Design review: a minibinder for a Thauera Sel1 repeat protein

The binder covers a mostly helical surface of a Sel1 repeat family protein from Thauera, spanning a cluster of acidic side chains, a patch of leucines and tryptophans, and the C-terminal helix. All structures and outcomes here are computed, and none has been measured.

Target sequence: MALQARFKLEDDDLDCVRAADEGDIEAQCDLGLLLLSHGMETEACGWFQKAARHFHPEAMQWLGRCMISGWGTAPDREAGITWLRRAAARGHATAGHMVAWIDTHPGPAPEGAELEAVLDGIEQKVILGALRETAE

Starting binder: MSRLQELIEDVLKKFFPLQRALSDFSSSSSSSSSSSSSASRARALYRELKKQLYKLAYKFRRFIKRAARSQ

The predicted pose of the binder on its target:
Amino acid sequence: MALQARFKLEDDDLDCVRAADEGDIEAQCDLGLLLLSHGMETEACGWFQKAARHFHPEAMQWLGRCMISGWGTAPDREAGITWLRRAAARGHATAGHMVAWIDTHPGPAPEGAELEAVLDGIEQKVILGALRETAE
Amino acid sequence: MSRLQELIEDVLKKFFPLQRALSDFSSSSSSSSSSSSSASRARALYRELKKQLYKLAYKFRRFIKRAARSQ
Repeated sequence: MALQARFKLEDDDLDCVRAADEGDIEAQCDLGLLLLSHGMETEACGWFQKAARHFHPEAMQWLGRCMISGWGTAPDREAGITWLRRAAARGHATAGHMVAWIDTHPGPAPEGAELEAVLDGIEQKVILGALRETAE
Repeated sequence: MSRLQELIEDVLKKFFPLQRALSDFSSSSSSSSSSSSSASRARALYRELKKQLYKLAYKFRRFIKRAARSQ
């Protein structure tokens, strides 16, 4: 209801909201992404956290991003990286790429802007690559 | 699927020039009112493009789930 009043939702979006509210873990992760797409970071972080408590790998990766970047939560890079490692341990490919960069990065502890830019780049390459493969 | 391809192409056309502009601006350490205004506009545009990318990721996840359910 509140989301409908803020922006136009399709029928599938409403189904996603309903399912997430009813406890569907996959829908909770999906809803987090929908909310990120509308700039609603606090709400998105909350839904990722709900799904991540049930060890959903993609939600764990996104929760890690929220914590590293301070999206809807106080920034906590160590906790965020821990969530990325947990997602990678469960086979999440994007989180695996992120952890690999972190583990092999030479020099001092990564600064926030540098770390965030690298994570953004990894996300963007994965999302665009998957979409291109599907389009073909 | 052609709608997805069109959206991907539109995002790519906007995304790469913006990445280059942000990279060039990040390389500059000097600050001024004009420089700060340009950086602010570029960051805002980058944020909007990221939101569009997250929307694509969301729609892809929804599409995959509908296909998997075979309904």

The binder has 71 residues and meets the target with two helices. Each mutant is made from, and compared with, the best design so far, called the incumbent. Residues belong to the binder unless marked as the target's.

R61->N replaces a helix 2 arginine that forms salt bridges with target E26, D30 and E58. The ranking is essentially unchanged, and the incumbent stays. N61 hydrogen-bonds to target D30 and E58, which may compensate for the missing charge.

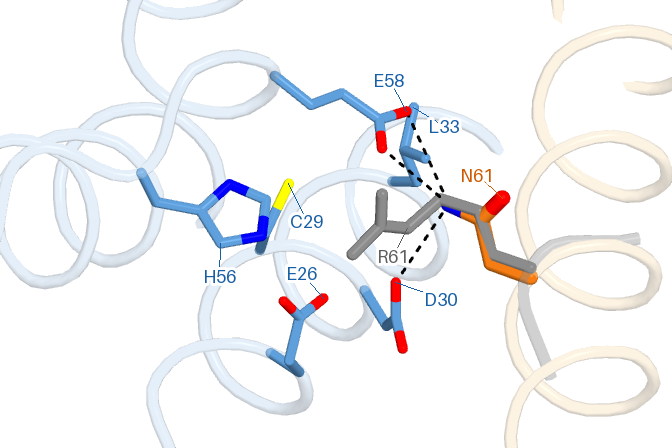
R61->N near target E26, D30 and E58, with the old side chain gray, the new one orange and target residues blue. Throughout, dashed lines are the polar contacts of just the one model drawn; only those that persist from model to model count as bonds in the text.

L12->E changes a helix 1 leucine lying against target L128 and R132. The mutant ranks higher and becomes the incumbent. E12 still touches target L128 and adds a salt bridge to target R132, a plausible source of the gain.

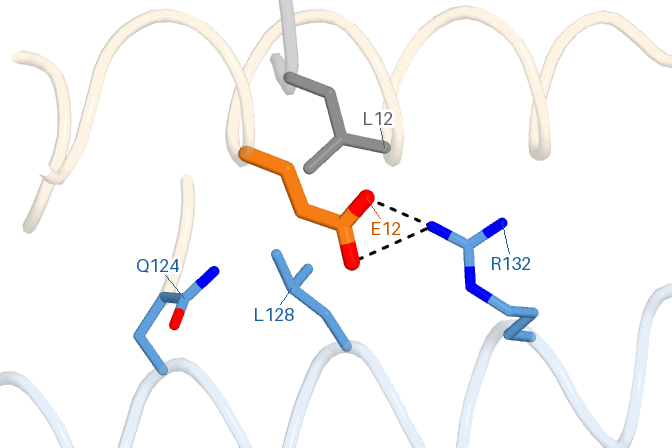
L12->E beside target L128 and R132.

Y46->E + Y54->D + F60->W alters three aromatics on helix 2. Y46 hydrogen-bonds to target D120, Y54 rests on target L36, S37, W62 and W71, and F60 on target A130 and L131. The predicted loss is large, with no reliable placement of the binder. A carboxylate in the largely nonpolar site of Y54 is a likely contributor.

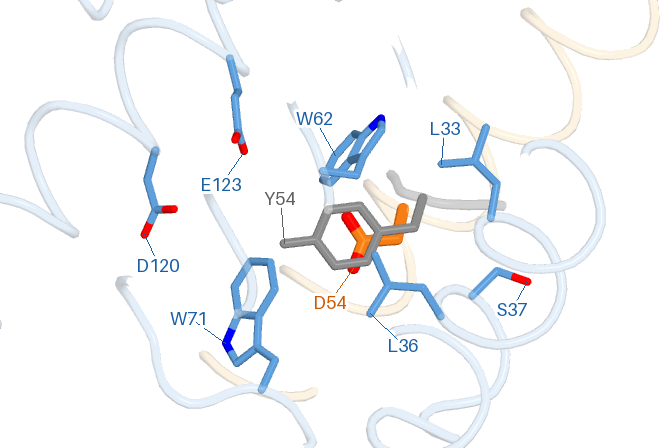
Y54->D among target L36, W62 and W71.

R3->P + Y46->E + S70->A changes the tyrosine bonded to target D120 and two residues without lasting contacts. The calculation favors it, and all three mutations carry forward. None of the new residues holds a contact, but L4, L7 and I8 now meet target T134, L131 and A135, respectively, while E12 loses its salt bridge. Helix 1 may sit better, though the cause is unclear.

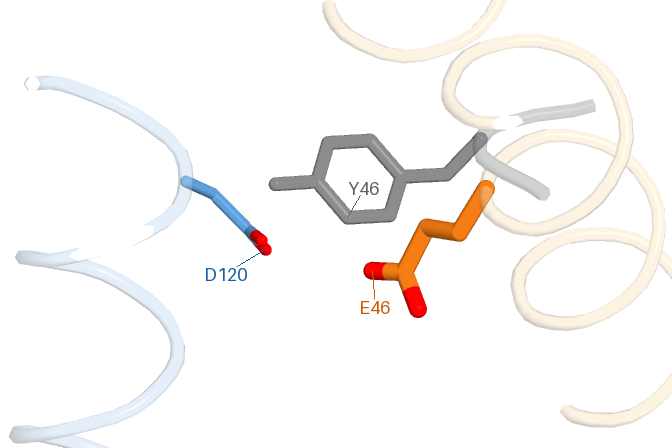
Y46->E near target D120.

Y54->A + A57->H + F60->Y removes the Y54 ring, now also hydrogen-bonded to target E123. A57 touches target L33 and I127, and F60 touches target A130, L131 and T134. This mutant ranks lower. H57 and Y60 both add hydrogen bonds, but A54 cannot reach the target tryptophans, which may outweigh them.

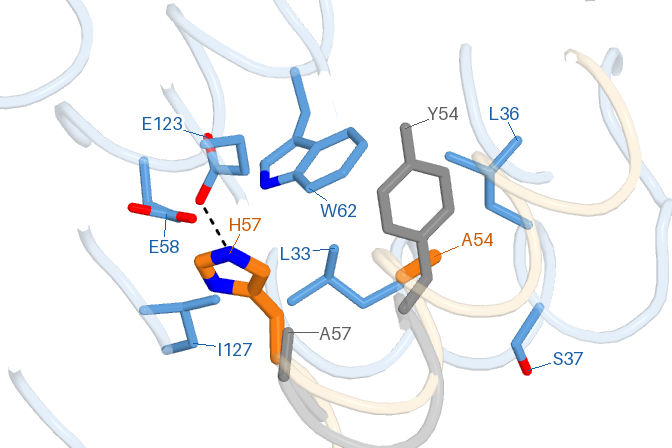
Y54->A and A57->H near target L33, W62 and E123.

F16->I + Y54->Q + R66->H changes the same tyrosine, a phenylalanine grazing target L128, and an arginine paired with target D12. It is expected to reduce affinity. H66 still reaches target D12, while Q54 keeps only target L36 and S37, again suggesting that the ring matters.

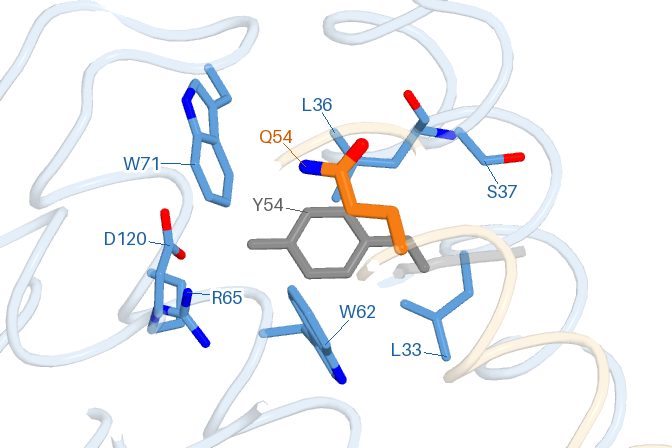
Y54->Q near target L36, S37 and W62.

L4->Q + Y54->V + K59->R replaces Y54 along with L4, which lies on target T134 and A135, and K59, which has no regular partner. The calculation disfavors it. V54 reaches target L33, L36, S37 and W62 but misses target W71 and E123, and Q4 only skims the surface. Either loss could be responsible.

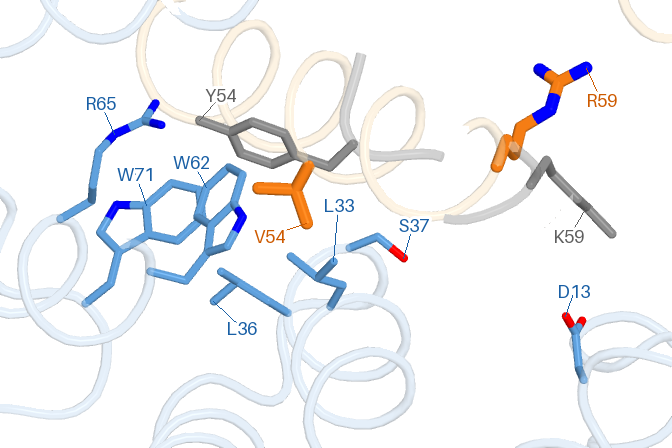
Y54->V and K59->R with target D13, L36 and W62.

F60->Y alone adds a hydroxyl to the ring covering target A130, L131 and T134. It ranks about level and is not kept. Y60 preserves that packing and hydrogen-bonds to target T134, a bond perhaps worth little more than one to water.

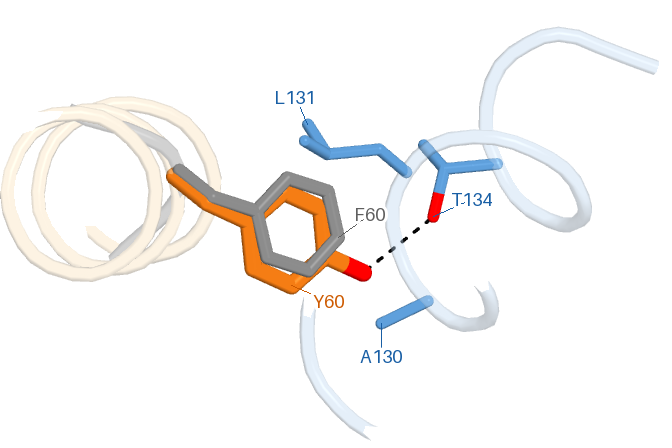
F60->Y against target A130, L131 and T134.

F15->Y + Y58->M + R61->Y involves both helices. F15 touches target Q124 and L128, Y58 lies on target D30, L33 and L34 and hydrogen-bonds to target D13, and R61 bridges the acidic cluster. The mutant ranks far lower and has no dependable pose, so its contacts cannot show which mutation is at fault.

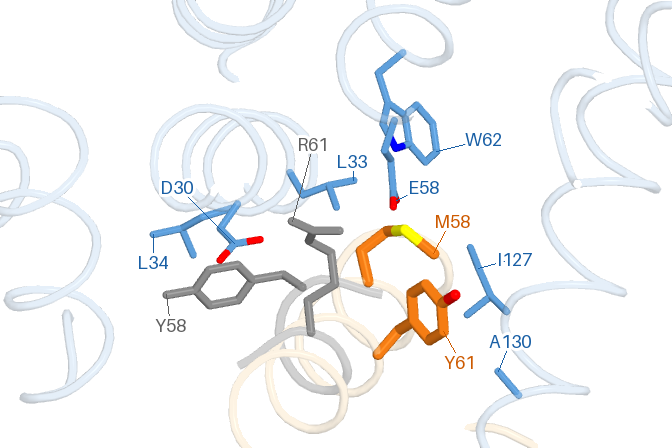
Y58->M and R61->Y laid onto the earlier pose, near target D30, L33 and E58.

Y58->W + R61->Y + K65->S revisits two of those sites and removes the lysine paired with target E26 and D30. A large predicted loss follows, and the binder's position is uncertain. R61->Y is shared with the previous mutant, making it a suspect.

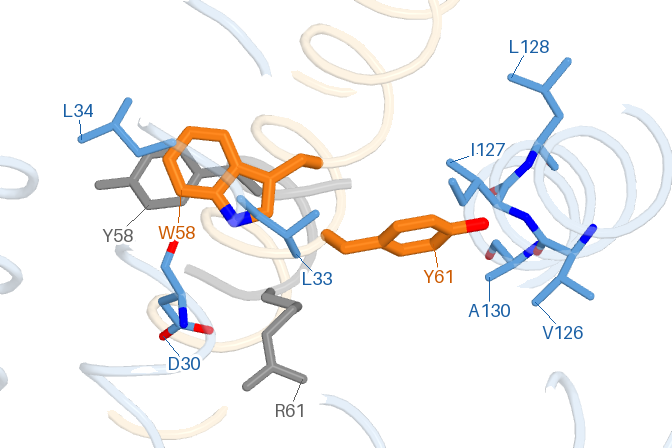
Y58->W and R61->Y laid onto the earlier pose, near target D30, L34 and I127.

K51->S + R62->N + K65->Y removes three positive charges. K51 touches target S37, R62 pairs with target D12 and D30, and K65 with target E26 and D30. It ranks lower. S51 hydrogen-bonds to the backbone of target S37, but N62 only brushes target D30 and Y65 simply leans on target E26. The missing salt bridges probably explain the decline.

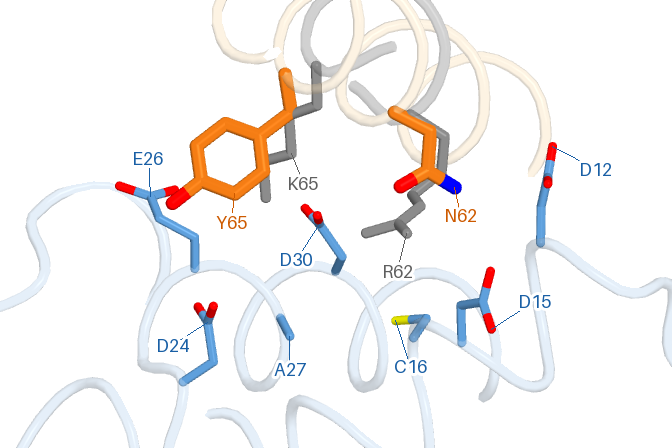
R62->N and K65->Y near target D12, E26 and D30.

R61->Y alone replaces the arginine bridging target E26, D30 and E58. The calculation strongly disfavors it and finds no convincing pose. This mutation could therefore account for both earlier losses that include it. Since asparagine is tolerated, the problem is more likely the bulky ring than the lost charge.

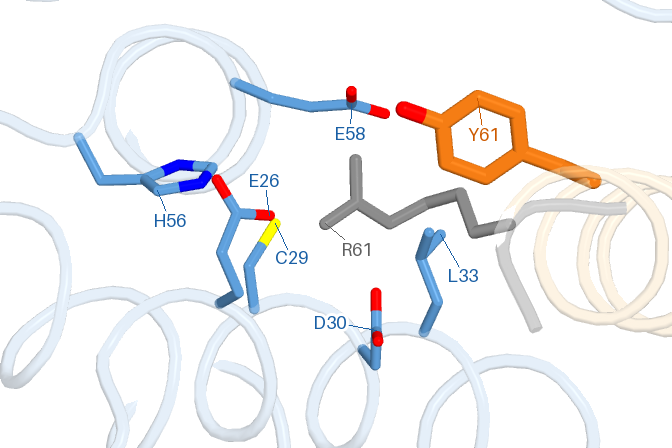
R61->Y laid onto the earlier pose, among target E26, D30 and E58.

L7->R changes a helix 1 leucine resting on target L131. The result is a predicted loss. R7 merely grazes target E10, and I8 and V11 lose contacts too, suggesting that the leucine helps seat this helix.

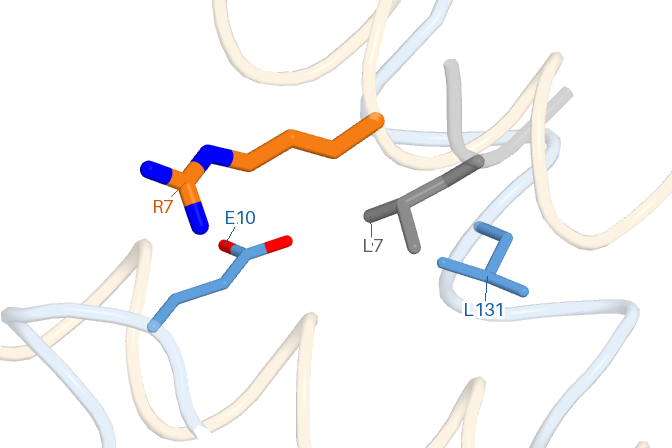
L7->R with target E10 and L131.

I8->Y + V11->Y + K65->N enlarges residues touching target A135 and L128 and shortens the lysine paired with target E26 and D30. The mutant ranks lower. Both tyrosines find contacts, whereas N65 makes only a hydrogen bond to target D30. Lost charge pairing may matter, but cannot be separated from the added bulk.

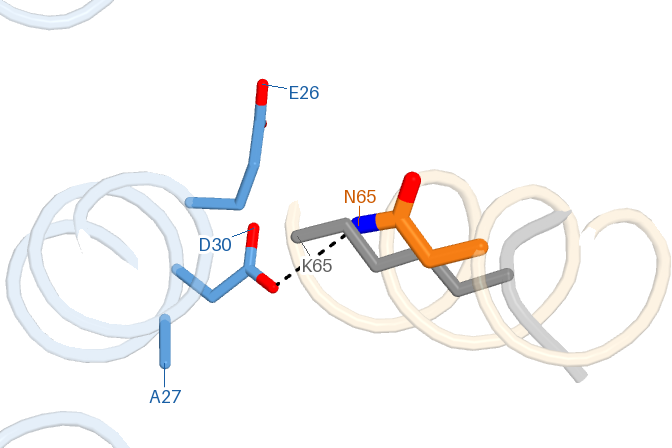
K65->N near target E26 and D30.

K51->Q + K55->S + A57->R replaces two lysines beside target S37 and the alanine facing target L33 and I127. It is expected to enhance affinity and becomes the incumbent. R57 lies along target L33 and forms salt bridges with target E58 and E123. Contacts at 51 and 55 hardly change, so the arginine is the likeliest contributor, though it is not tested alone.

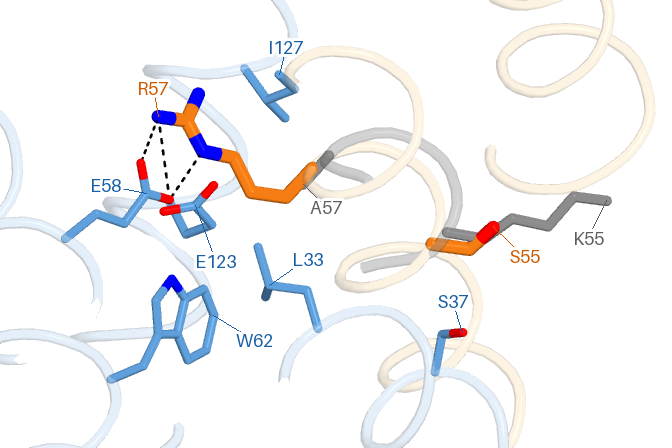
A57->R and K55->S with target S37, E58 and E123.

L7->R + A42->R + F60->Y changes the leucine on target L131, an alanine without contacts, and the ring on target I127, A130 and L131. The calculation disfavors it. R7 now pairs with target E10, yet L4 and V11 lose packing. This resembles L7->R alone and suggests that a salt bridge does not replace the leucine.

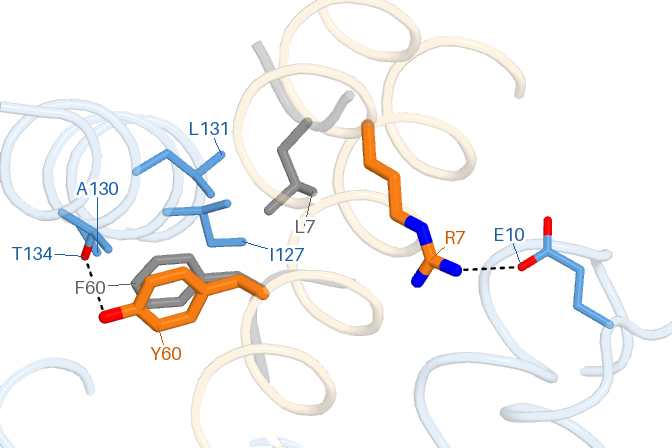
F60->Y and L7->R near target E10, L131 and T134.

Y54->V + F60->Y + R69->A alters that same ring, the tyrosine on the target tryptophans, now hydrogen-bonded to target D120, and an arginine skimming target D12. It ranks lower. V54 loses target W71 and D120, the likely cost, given that F60->Y alone is neutral in an earlier incumbent.

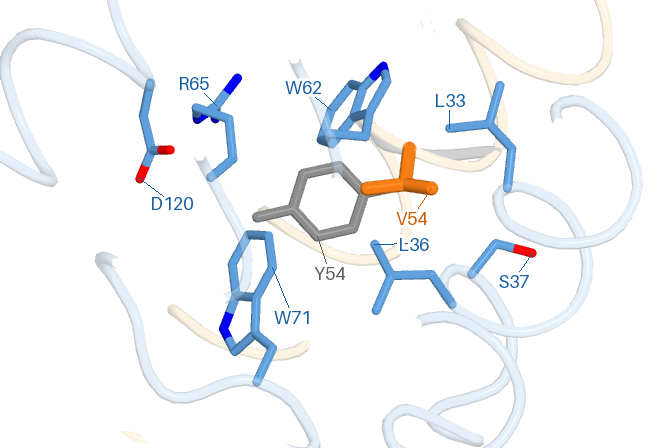
Y54->V near target W62, W71 and D120.

K14->R + L53->K + F60->S changes a lysine with no steady partner, the leucine against target D120, E123 and Q124, and the ring on target I127, A130 and L131. The predicted loss is large, and the binder shifts. K53 pairs with target D120, but S60 retains only target L131. Reduced packing along the target's C-terminal helix is a reasonable explanation.

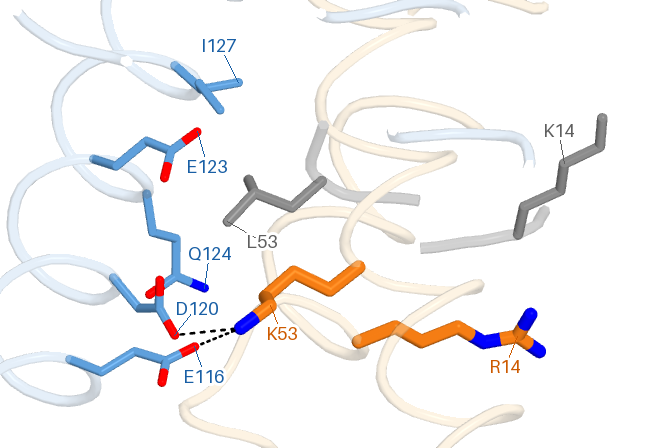
L53->K and K14->R with target D120, E123 and Q124.

L56->Y + R61->P + K65->R replaces a leucine just reaching target I127, the arginine in the acidic cluster, and the lysine paired with target D30. The mutant ranks far lower, without a trustworthy pose. Proline probably disrupts helix 2, although the other mutations may contribute.

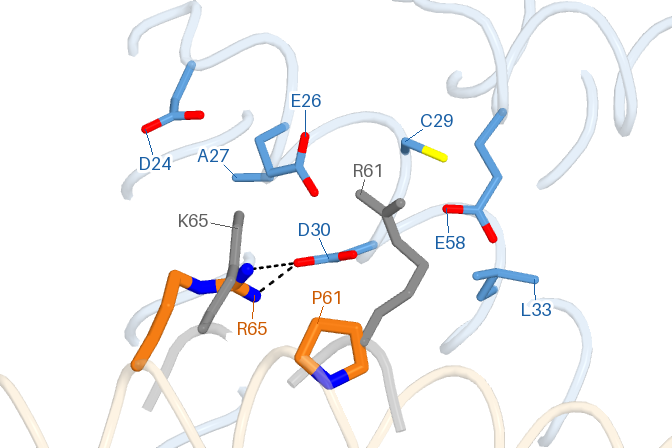
R61->P and K65->R near target E26, D30 and E58.

The best design carries R3->P + L12->E + Y46->E + K51->Q + K55->S + A57->R + S70->A. It ranks far higher than the start, and its interface is predicted with confidence.

Final binder: MSPLQELIEDVEKKFFPLQRALSDFSSSSSSSSSSSSSASRARALERELKQQLYSLRYKFRRFIKRAARAQ

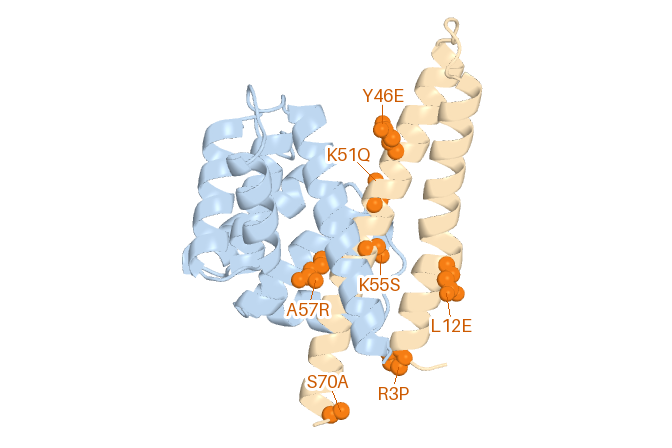
The final complex, with the target pale blue, the binder pale orange and side chains that differ from the start as orange spheres.

The predictions favor a helix 2 that presents positive side chains to the target's acids: R57 to target E58 and E123, R61 to target E26, D30 and E58, R62 to target D12 and D30, and K65 to target D30. They also favor tyrosine at 54 against target W62 and W71, phenylalanine or tyrosine at 60, and leucine at 7 on target L131. L53 and Y58 look worth keeping, although neither is tested alone.

Position 61 tolerates a small polar asparagine, but tyrosine should be avoided there, and probably proline. The calculation also disfavors arginine at 7, along with every tested combination that shrinks Y54 or removes the charge at 62 or 65. A new hydrogen bond or salt bridge seems a poor trade when it costs nonpolar packing.